Client: The target is the KEOPS complex Pcc1-like subunit from Euryarchaeota: MIKMDRKIKLKIYTPNKDIVYKALKMEIDSAPYKKTSTIFENNEDFLYLQISSKDLSALRGTFNSYMNWLKVIMENLDE

The starting binder is a nanobody: QVQLVESGGGLVQAGGSLRLSCAASGFTSSKGEEWWYRQAPGKEREWVAAITSDDGRTWYADSVKGRFTISRDNAKNTVYLQMNSLKPEDTAVYYCNVIGADRYGLPASYWGQGTQVTVSA

The two are predicted to dock like this:
Amino acid sequence: MIKMDRKIKLKIYTPNKDIVYKALKMEIDSAPYKKTSTIFENNEDFLYLQISSKDLSALRGTFNSYMNWLKVIMENLDE
Amino acid sequence: QVQLVESGGGLVQAGGSLRLSCAASGFTSSKGEEWWYRQAPGKEREWVAAITSDDGRTWYADSVKGRFTISRDNAKNTVYLQMNSLKPEDTAVYYCNVIGADRYGLPASYWGQGTQVTVSA
């Protein structure tokens, strides 16, 4: 049985778009999550983040990991 | 154990220059940004400059743009902050910081103990 991918899509608005993008991108690129796929783009107005998986537990775990990194990065920038 | 050691602080007259160093050791897994912060007496800590460990891109707070330069010597695992055209308002304790993973893979922020910079009129 083949299930459709579930997706989480986020727009992240920050006055420090370039540095937040680079910092989180480094963590995304080094992440060992084999059951999820991630799109992360530095658009003109916001950062776009999409996480996809057929496995809901993997989807939630990957999302939580990225949010933990985002929190530390934003705290360093006094956001 | 992760250690960050700042050095290079001191007393300098307005218009002068100082170069701060941050030597890092003890990282078991670190992929991240290296930062300089400062905290003046009675004020909140504020970030000053950042550099990325992979490609060396840099960012600066508006208050220091054009006067401060962050750089990295990868062979020495050391980050520098070159501070030119110093003003009395740059007086602060300067800290270096690294964001990295702890032993459990969770994000953590690591801080040095700081180096004092005092700029006299």
């Amino acid at each position: 049985m083949i299930k459709m991918d579930r997706k989480i899509k986020l727009k992240i608005y920050t006055p420090n778009k370039d540095i937040v993008y680079k910092a989180l991108k480094m963590e995304i690129d080094s992440a060992p999550y084999k059951k999820t796929s991630t799109i992360f783009e530095n658009n003109e107005d916001f950062l776009y983040l999409q996480i996809s998986s057929k496995d809901l537990s993997a989807l939630r775990g990957t999302f939580n990991s990225y949010m933990n990194w985002l929190k530390v990065i934003m705290e360093n920038l006094d956001e | 154990q992760v250690q960050l050691v700042e050095s290079g602080g001191g007393l300098v007259q307005a218009g002068g220059s100082l170069r701060l160093s941050c030597a890092a050791s003890g990282f078991t897994s670190s992929k991240g940004e290296e930062w300089w912060y400062r905290q003046a007496p009675g004020k909140e800590r504020e970030w000053v400059a950042a550099i990325t460990s992979d490609d060396g891109r840099t960012w600066y707070a508006d208050s220091v743009k054009g006067r401060f330069t962050i750089s990295r010597d990868n062979a020495k695992n050391t980050v520098y902050l070159q501070m030119n055209s110093l003003k009395p308002e740059d007086t602060a304790v300067y800290y270096c910081n690294v964001i990295g993973a702890d032993r459990y893979g969770l994000p953590a922020s690591y801080w040095g103990q700081g180096t004092q910079v005092t700029v006299s009129a």

Consultant: Every structure and outcome here comes from computation rather than measurement.

Client: True or false: a binder with T to Y at position 52, W to L at position 59 and G to I at position 105 would outperform our template, the starting design.

Consultant: False, it is predicted to underperform. In CDR2, T52 rests against the target's K22 and M26, while W59 covers its D18, I19 and K22. Leucine may cover too little, or tyrosine may crowd the site, but the mutant cannot be placed reliably enough to tell.

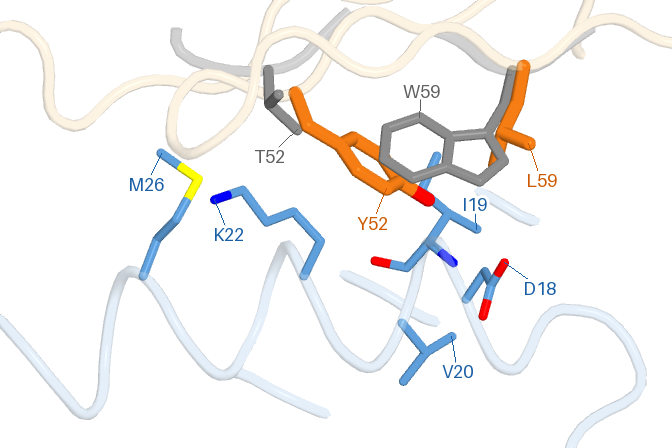
T to Y at position 52 and W to L at position 59 are overlaid on the template's pose, with old side chains gray, new ones orange and target residues, including I19, K22 and M26, blue. Throughout, dashed lines are the polar contacts of just the one model drawn; the description keeps to bonds found in a majority of the models.

Client: What would you expect from G to R at position 32 and P to F at position 107?

Consultant: Probably no change in binding. G32 grazes the target's M26, and P107 in CDR3 lies against its N68, W69 and V72. Both replacements are much larger, and an uncertain pose leaves the tie unexplained. The template stays.

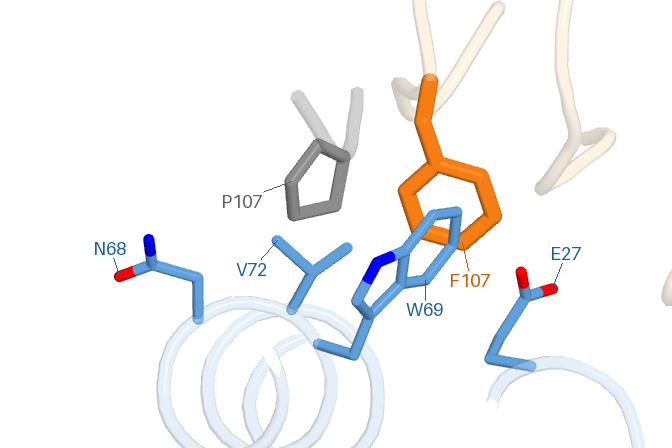
P to F at position 107 is overlaid on the template's pose near target N68, W69 and V72.

Client: Following E to L at position 33, W to Y at position 59 and P to D at position 107, how does the binder compare?

Consultant: It is predicted to bind worse. E33 meets target A23, and the other substitutions shrink the ring beside target I19 and bring charge toward target W69 and V72. Either could be costly, though the new contacts are unresolved.

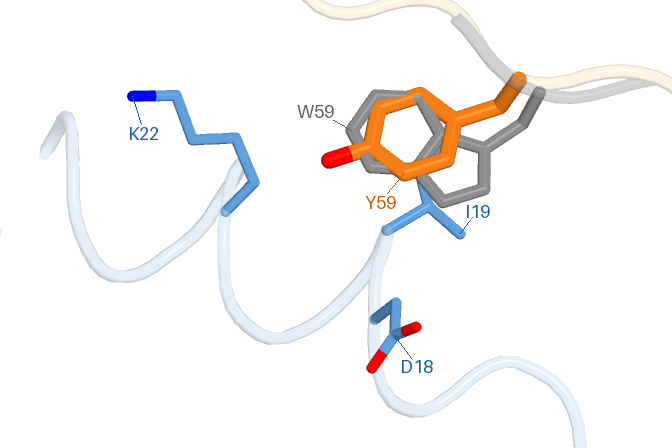
W to Y at position 59 appears beside target D18, I19 and K22.

Client: Will the target be bound less tightly after D to V at position 54, I to E at position 99 and G to A at position 100?

Consultant: Yes, less tightly, by prediction. Valine cannot keep D54's salt bridge to target K22, and glutamate puts charge where I99 meets the target's largely hydrophobic patch of W69, V72, I73 and N76. Without a dependable pose, both remain suspects.

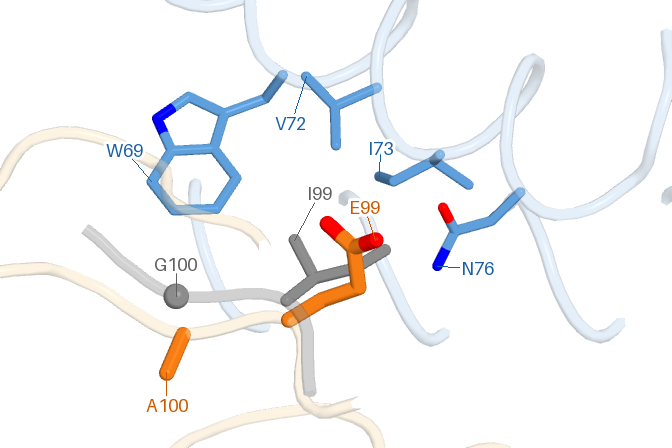
I to E at position 99 and G to A at position 100 are overlaid on the template's pose near target W69, V72 and I73.

Client: True or false: E to Q at position 33 with A to Y at position 108 would outperform the template.

Consultant: True, it is predicted to, and it becomes the template. In CDR1, E33 simply leans on target A23. Q33 also hydrogen bonds to that residue's backbone and to target E27, and touches target W69. Removing a negative charge near E27 plausibly helps, while Y108 only brushes target V72, but neither substitution is isolated. The pose also shifts: the binder's W35 trades target I19 for I73, and its R57 gains a hydrogen bond to the backbone of target M26.

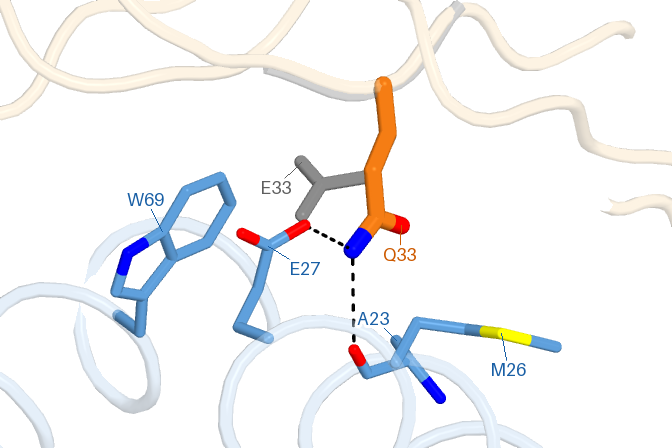
E to Q at position 33 appears near target A23, E27 and W69, with the old binder overlaid on the new pose.

Client: What should Q to L at position 33, D to V at position 54 and I to L at position 99 do to binding?

Consultant: Probably weaken it greatly. Leucine lacks the amide that suits Q33 to hydrogen bonding with target A23 and E27. However, the mutant's placement is uncertain, and the other substitutions could also be responsible.

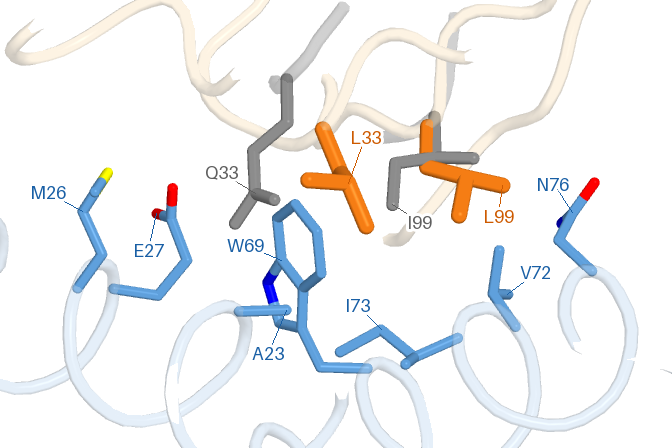
I to L at position 99 and Q to L at position 33 appear near target A23, E27, W69 and V72.

Client: Following I to L at position 99 alone, how does the binder compare?

Consultant: Its predicted binding is far worse. I99 sits against target W69 and V72, whereas the leucine mutant finds no convincing pose. These side chains match in size and are both hydrophobic, so isoleucine's branching near the backbone probably matters to the fit.

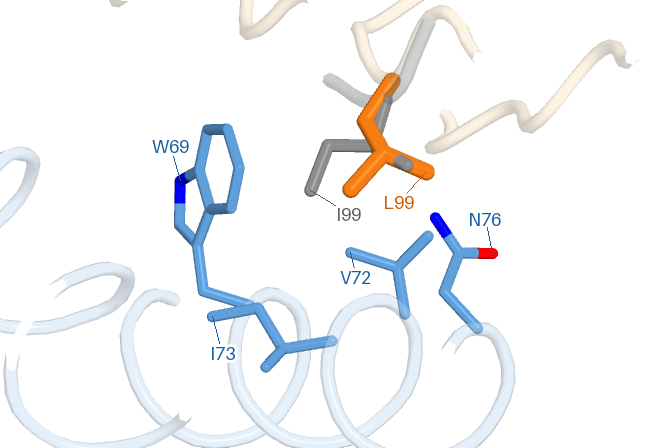
I to L at position 99 is overlaid on the template's pose beside target W69 and V72.

Client: Will binding be looser after K to L at position 31, I to M at position 99 and G to M at position 100?

Consultant: Yes, it is computed to be far looser. K31 and G100 only skim the target, including W69. The new contacts are unclear, but losing I99 again fits a need for its particular shape.

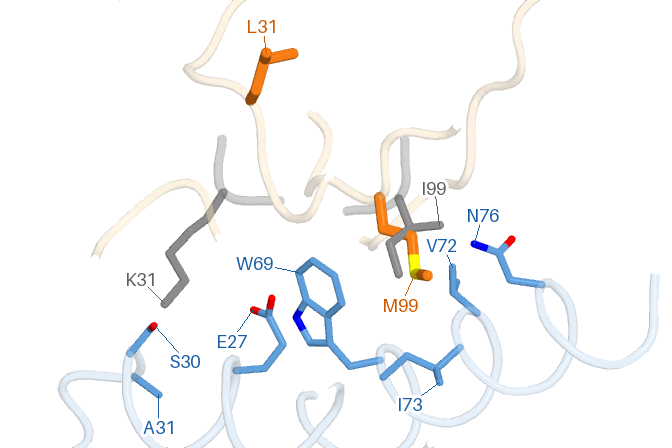
I to M at position 99 and K to L at position 31 appear near target E27, S30, W69 and V72.

Client: True or false: W to L at position 35, D to N at position 54 and Y to I at position 108 would beat the template.

Consultant: False, the mutant is predicted to fall far short. W35 spans target A23, I73, N76 and L77, while D54 and Y108 make only glancing contact. Losing the broad ring is the likeliest cause, though no trustworthy pose confirms it.

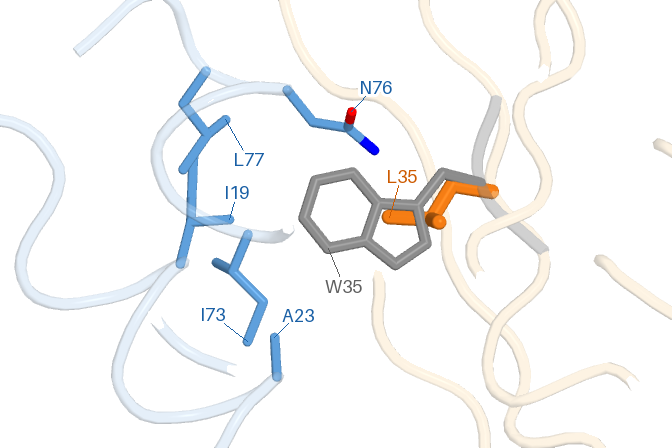
W to L at position 35 is overlaid on the template's pose near target A23, I73, N76 and L77.

Client: What would you expect from G to R at position 32 and L to F at position 106?

Consultant: Probably weaker binding. G32 lightly touches target E27 and W69, L106 has no lasting contact, and neither replacement finds a steady partner. The binder's Q33 reaches target M26 but loses its hydrogen bond to target E27, which may explain the decline.

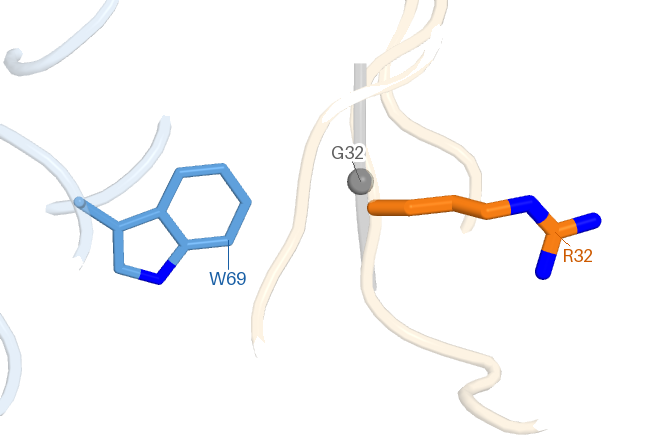
G to R at position 32 appears with target W69.

Client: Following G to L at position 100 and P to D at position 107, how does the mutant compare?

Consultant: It is modelled as binding far worse, with no reliable pose. Leucine may not fit where G100 skirts target W69, and aspartate may be costly to bury where P107 meets target N68 and V72.

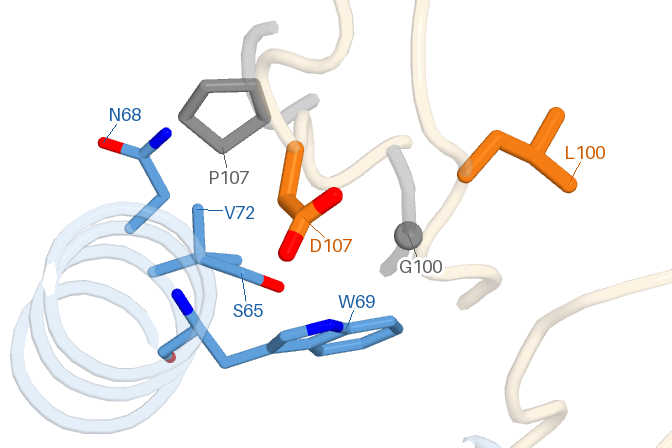
P to D at position 107 and G to L at position 100 appear near target N68, W69 and V72.

Client: Will the target be held less tightly after R to P at position 57 and G to F at position 105?

Consultant: Yes, less tightly in the prediction. R57 lies along target M26 and hydrogen bonds to its backbone, whereas proline hardly reaches it. F105 loses G105's backbone hydrogen bond to target N68. New packing elsewhere, on target K22 and M26, apparently fails to compensate.

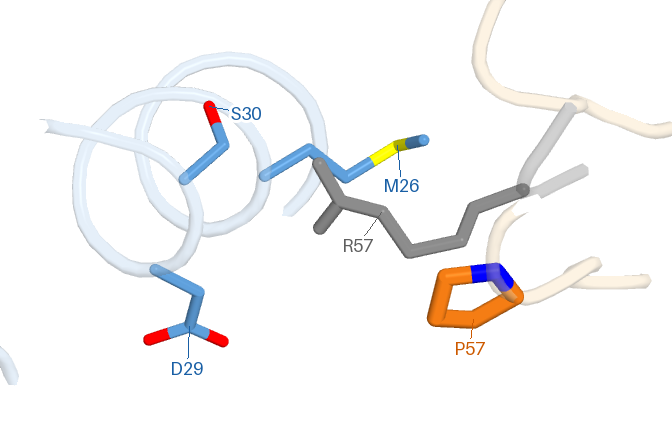
R to P at position 57 appears beside target M26, D29 and S30.

Client: True or false: N to H at position 97, P to V at position 107 and Y to F at position 108 would outperform the template.

Consultant: False, a large drop is predicted. N97 hydrogen bonds to target N76, a pairing that bulkier histidine may disrupt, and valine may fit target N68 and V72 differently from proline. The pose is too uncertain to separate these.

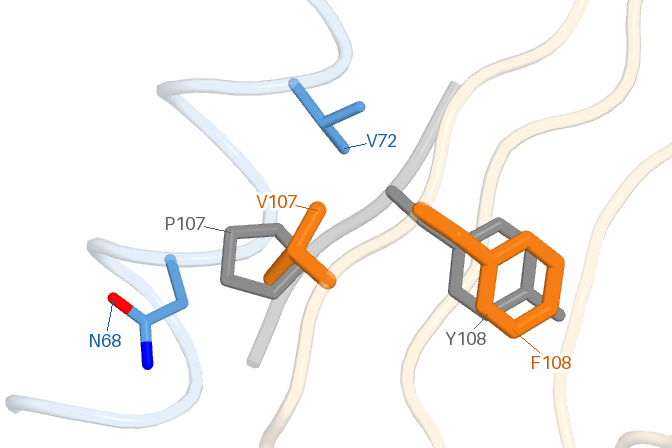
P to V at position 107 and Y to F at position 108 are overlaid on the template's pose near target N68 and V72.

Client: What would P to F at position 107 do alone?

Consultant: Probably nothing to binding strength, so the template stays. The ring keeps contact with target N68 and trades target V72 for W69. Meanwhile, the binder's Q33 leaves W69 and its G105 loses the hydrogen bond to N68, so gains and losses may cancel.

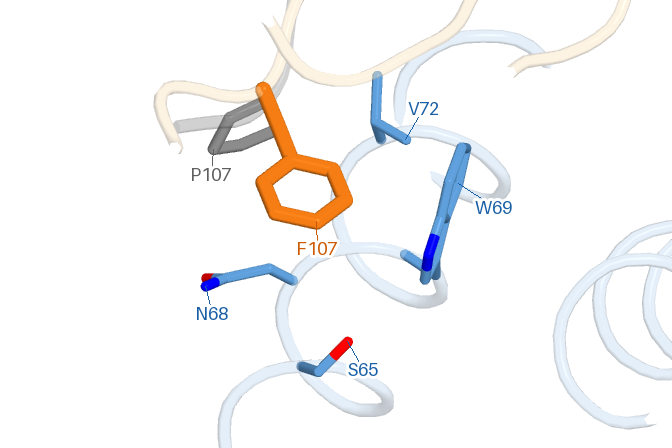
P to F at position 107 appears with target S65, N68, W69 and V72.

Client: Following A to L at position 101, how does the binder compare?

Consultant: It is predicted to bind better, and becomes the template. Alanine scarcely reaches target W69, while leucine settles against both N68 and W69 on that helix. The longer hydrophobic side chain probably fills spare room, outweighing the lost contact between the binder's Q33 and target W69.

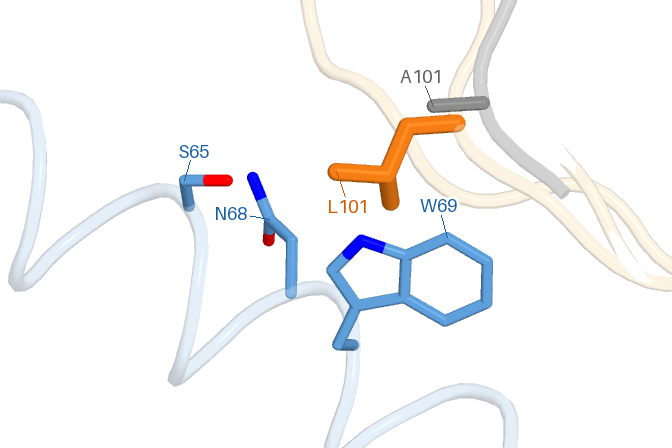
A to L at position 101 appears beside target S65, N68 and W69.

Client: On this template, will binding be less tight after P to F at position 107?

Consultant: Yes, far less tight, as computed. Proline touches target N68 and V72, but phenylalanine now keeps only V72, and the binder's G105 again loses its bond to N68. Perhaps L101 occupies the room beside target W69 that the ring could otherwise use.

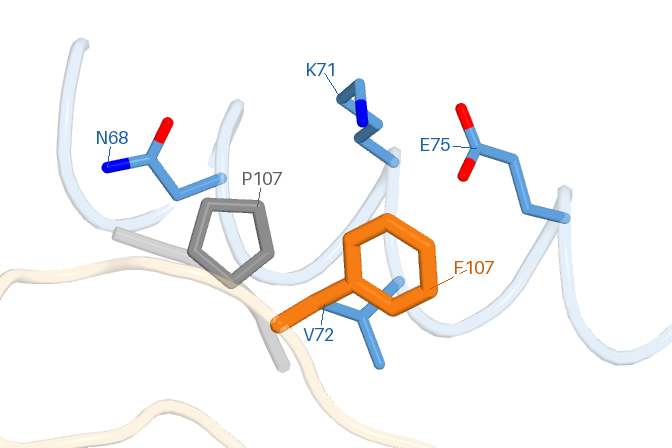
P to F at position 107 appears with target N68, K71, V72 and E75.

Client: True or false: W to F at position 59 with I to Y at position 99 would beat the template.

Consultant: False, it is expected to do far worse. F59 keeps target K22 and M26 but loses A23. Y99 adds target I73 to W69 and V72, while the binder's W35 loses target L77. These modest changes do not readily explain so large a drop, though again I99 is replaced.

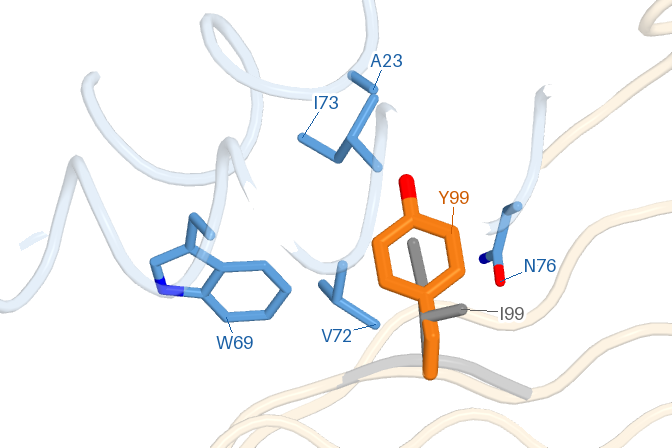
I to Y at position 99 appears near target W69, V72 and I73.

Client: What would you expect from K to I at position 31, G to R at position 32 and P to F at position 107?

Consultant: Probably stronger binding, making this the template. Where G32 only grazes target E27, R32 forms a salt bridge, and Q33 gives up E27 while regaining target W69. F107 leaves target V72 to lie against target E27, N68 and W69, its backbone hydrogen bonding to N68. I31 has no steady contact. R32 and F107 bring no gain in earlier mutants, so their value seems to depend on their neighbors, and no single substitution earns the credit.

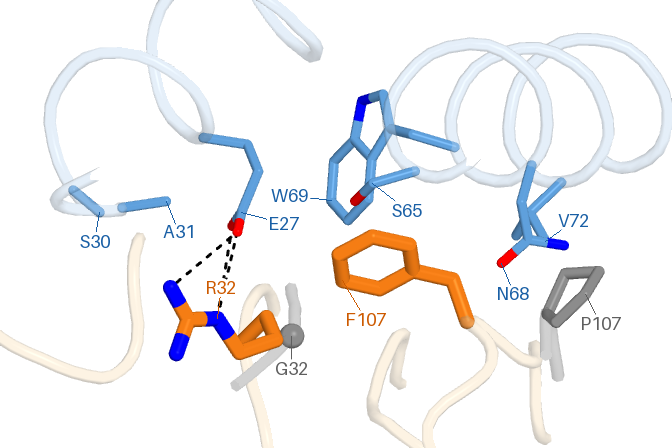
P to F at position 107 and G to R at position 32 appear near target E27, N68 and W69.

Client: Which design is best overall?

Consultant: That last mutant: QVQLVESGGGLVQAGGSLRLSCAASGFTSSIRQEWWYRQAPGKEREWVAAITSDDGRTWYADSVKGRFTISRDNAKNTVYLQMNSLKPEDTAVYYCNVIGLDRYGLFYSYWGQGTQVTVSA

It carries I31, R32, Q33, L101, F107 and Y108. Its predicted binding is far better than the starting design's, with moderate confidence in the interface.

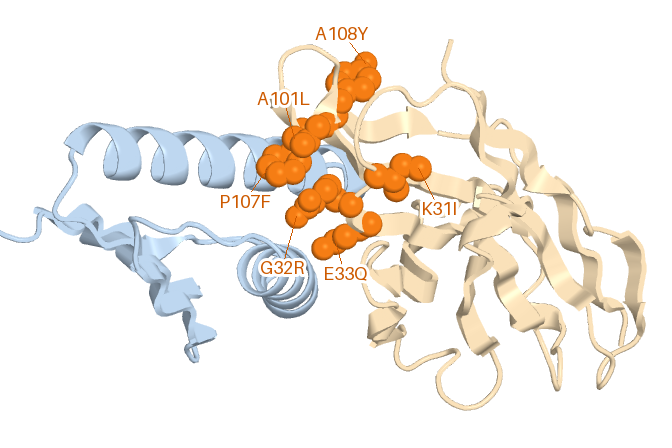
The final complex shows the target in pale blue and the binder in pale orange, with side chains that differ from the start as orange spheres.

Client: What does this target want from a binder?

Consultant: The predictions favor closely fitted hydrophobic side chains on its helices. The clearest case is isoleucine at binder position 99, against target W69 and V72. They also favor keeping W35 over target I19, A23 and I73, and W59 over target K22 and M26, although those are only changed in combination. Leucine at 101 helps when introduced, but is not among the final design's main contacts.

Around that core, they favor matched polar partners: neutral Q33 for the backbone of target A23, R57 for the backbone of target M26, and N97 and S109 for target N76. In the final combination, R32 pairs with target E27 and F107 covers target N68 and W69.

They argue against acidic residues at 99 or 107, shrinking the tryptophans, and giving up hydrogen bonds for hydrophobic bulk. Even a conservative swap at 99 is costly, and phenylalanine at 107 needs judging afresh on each template.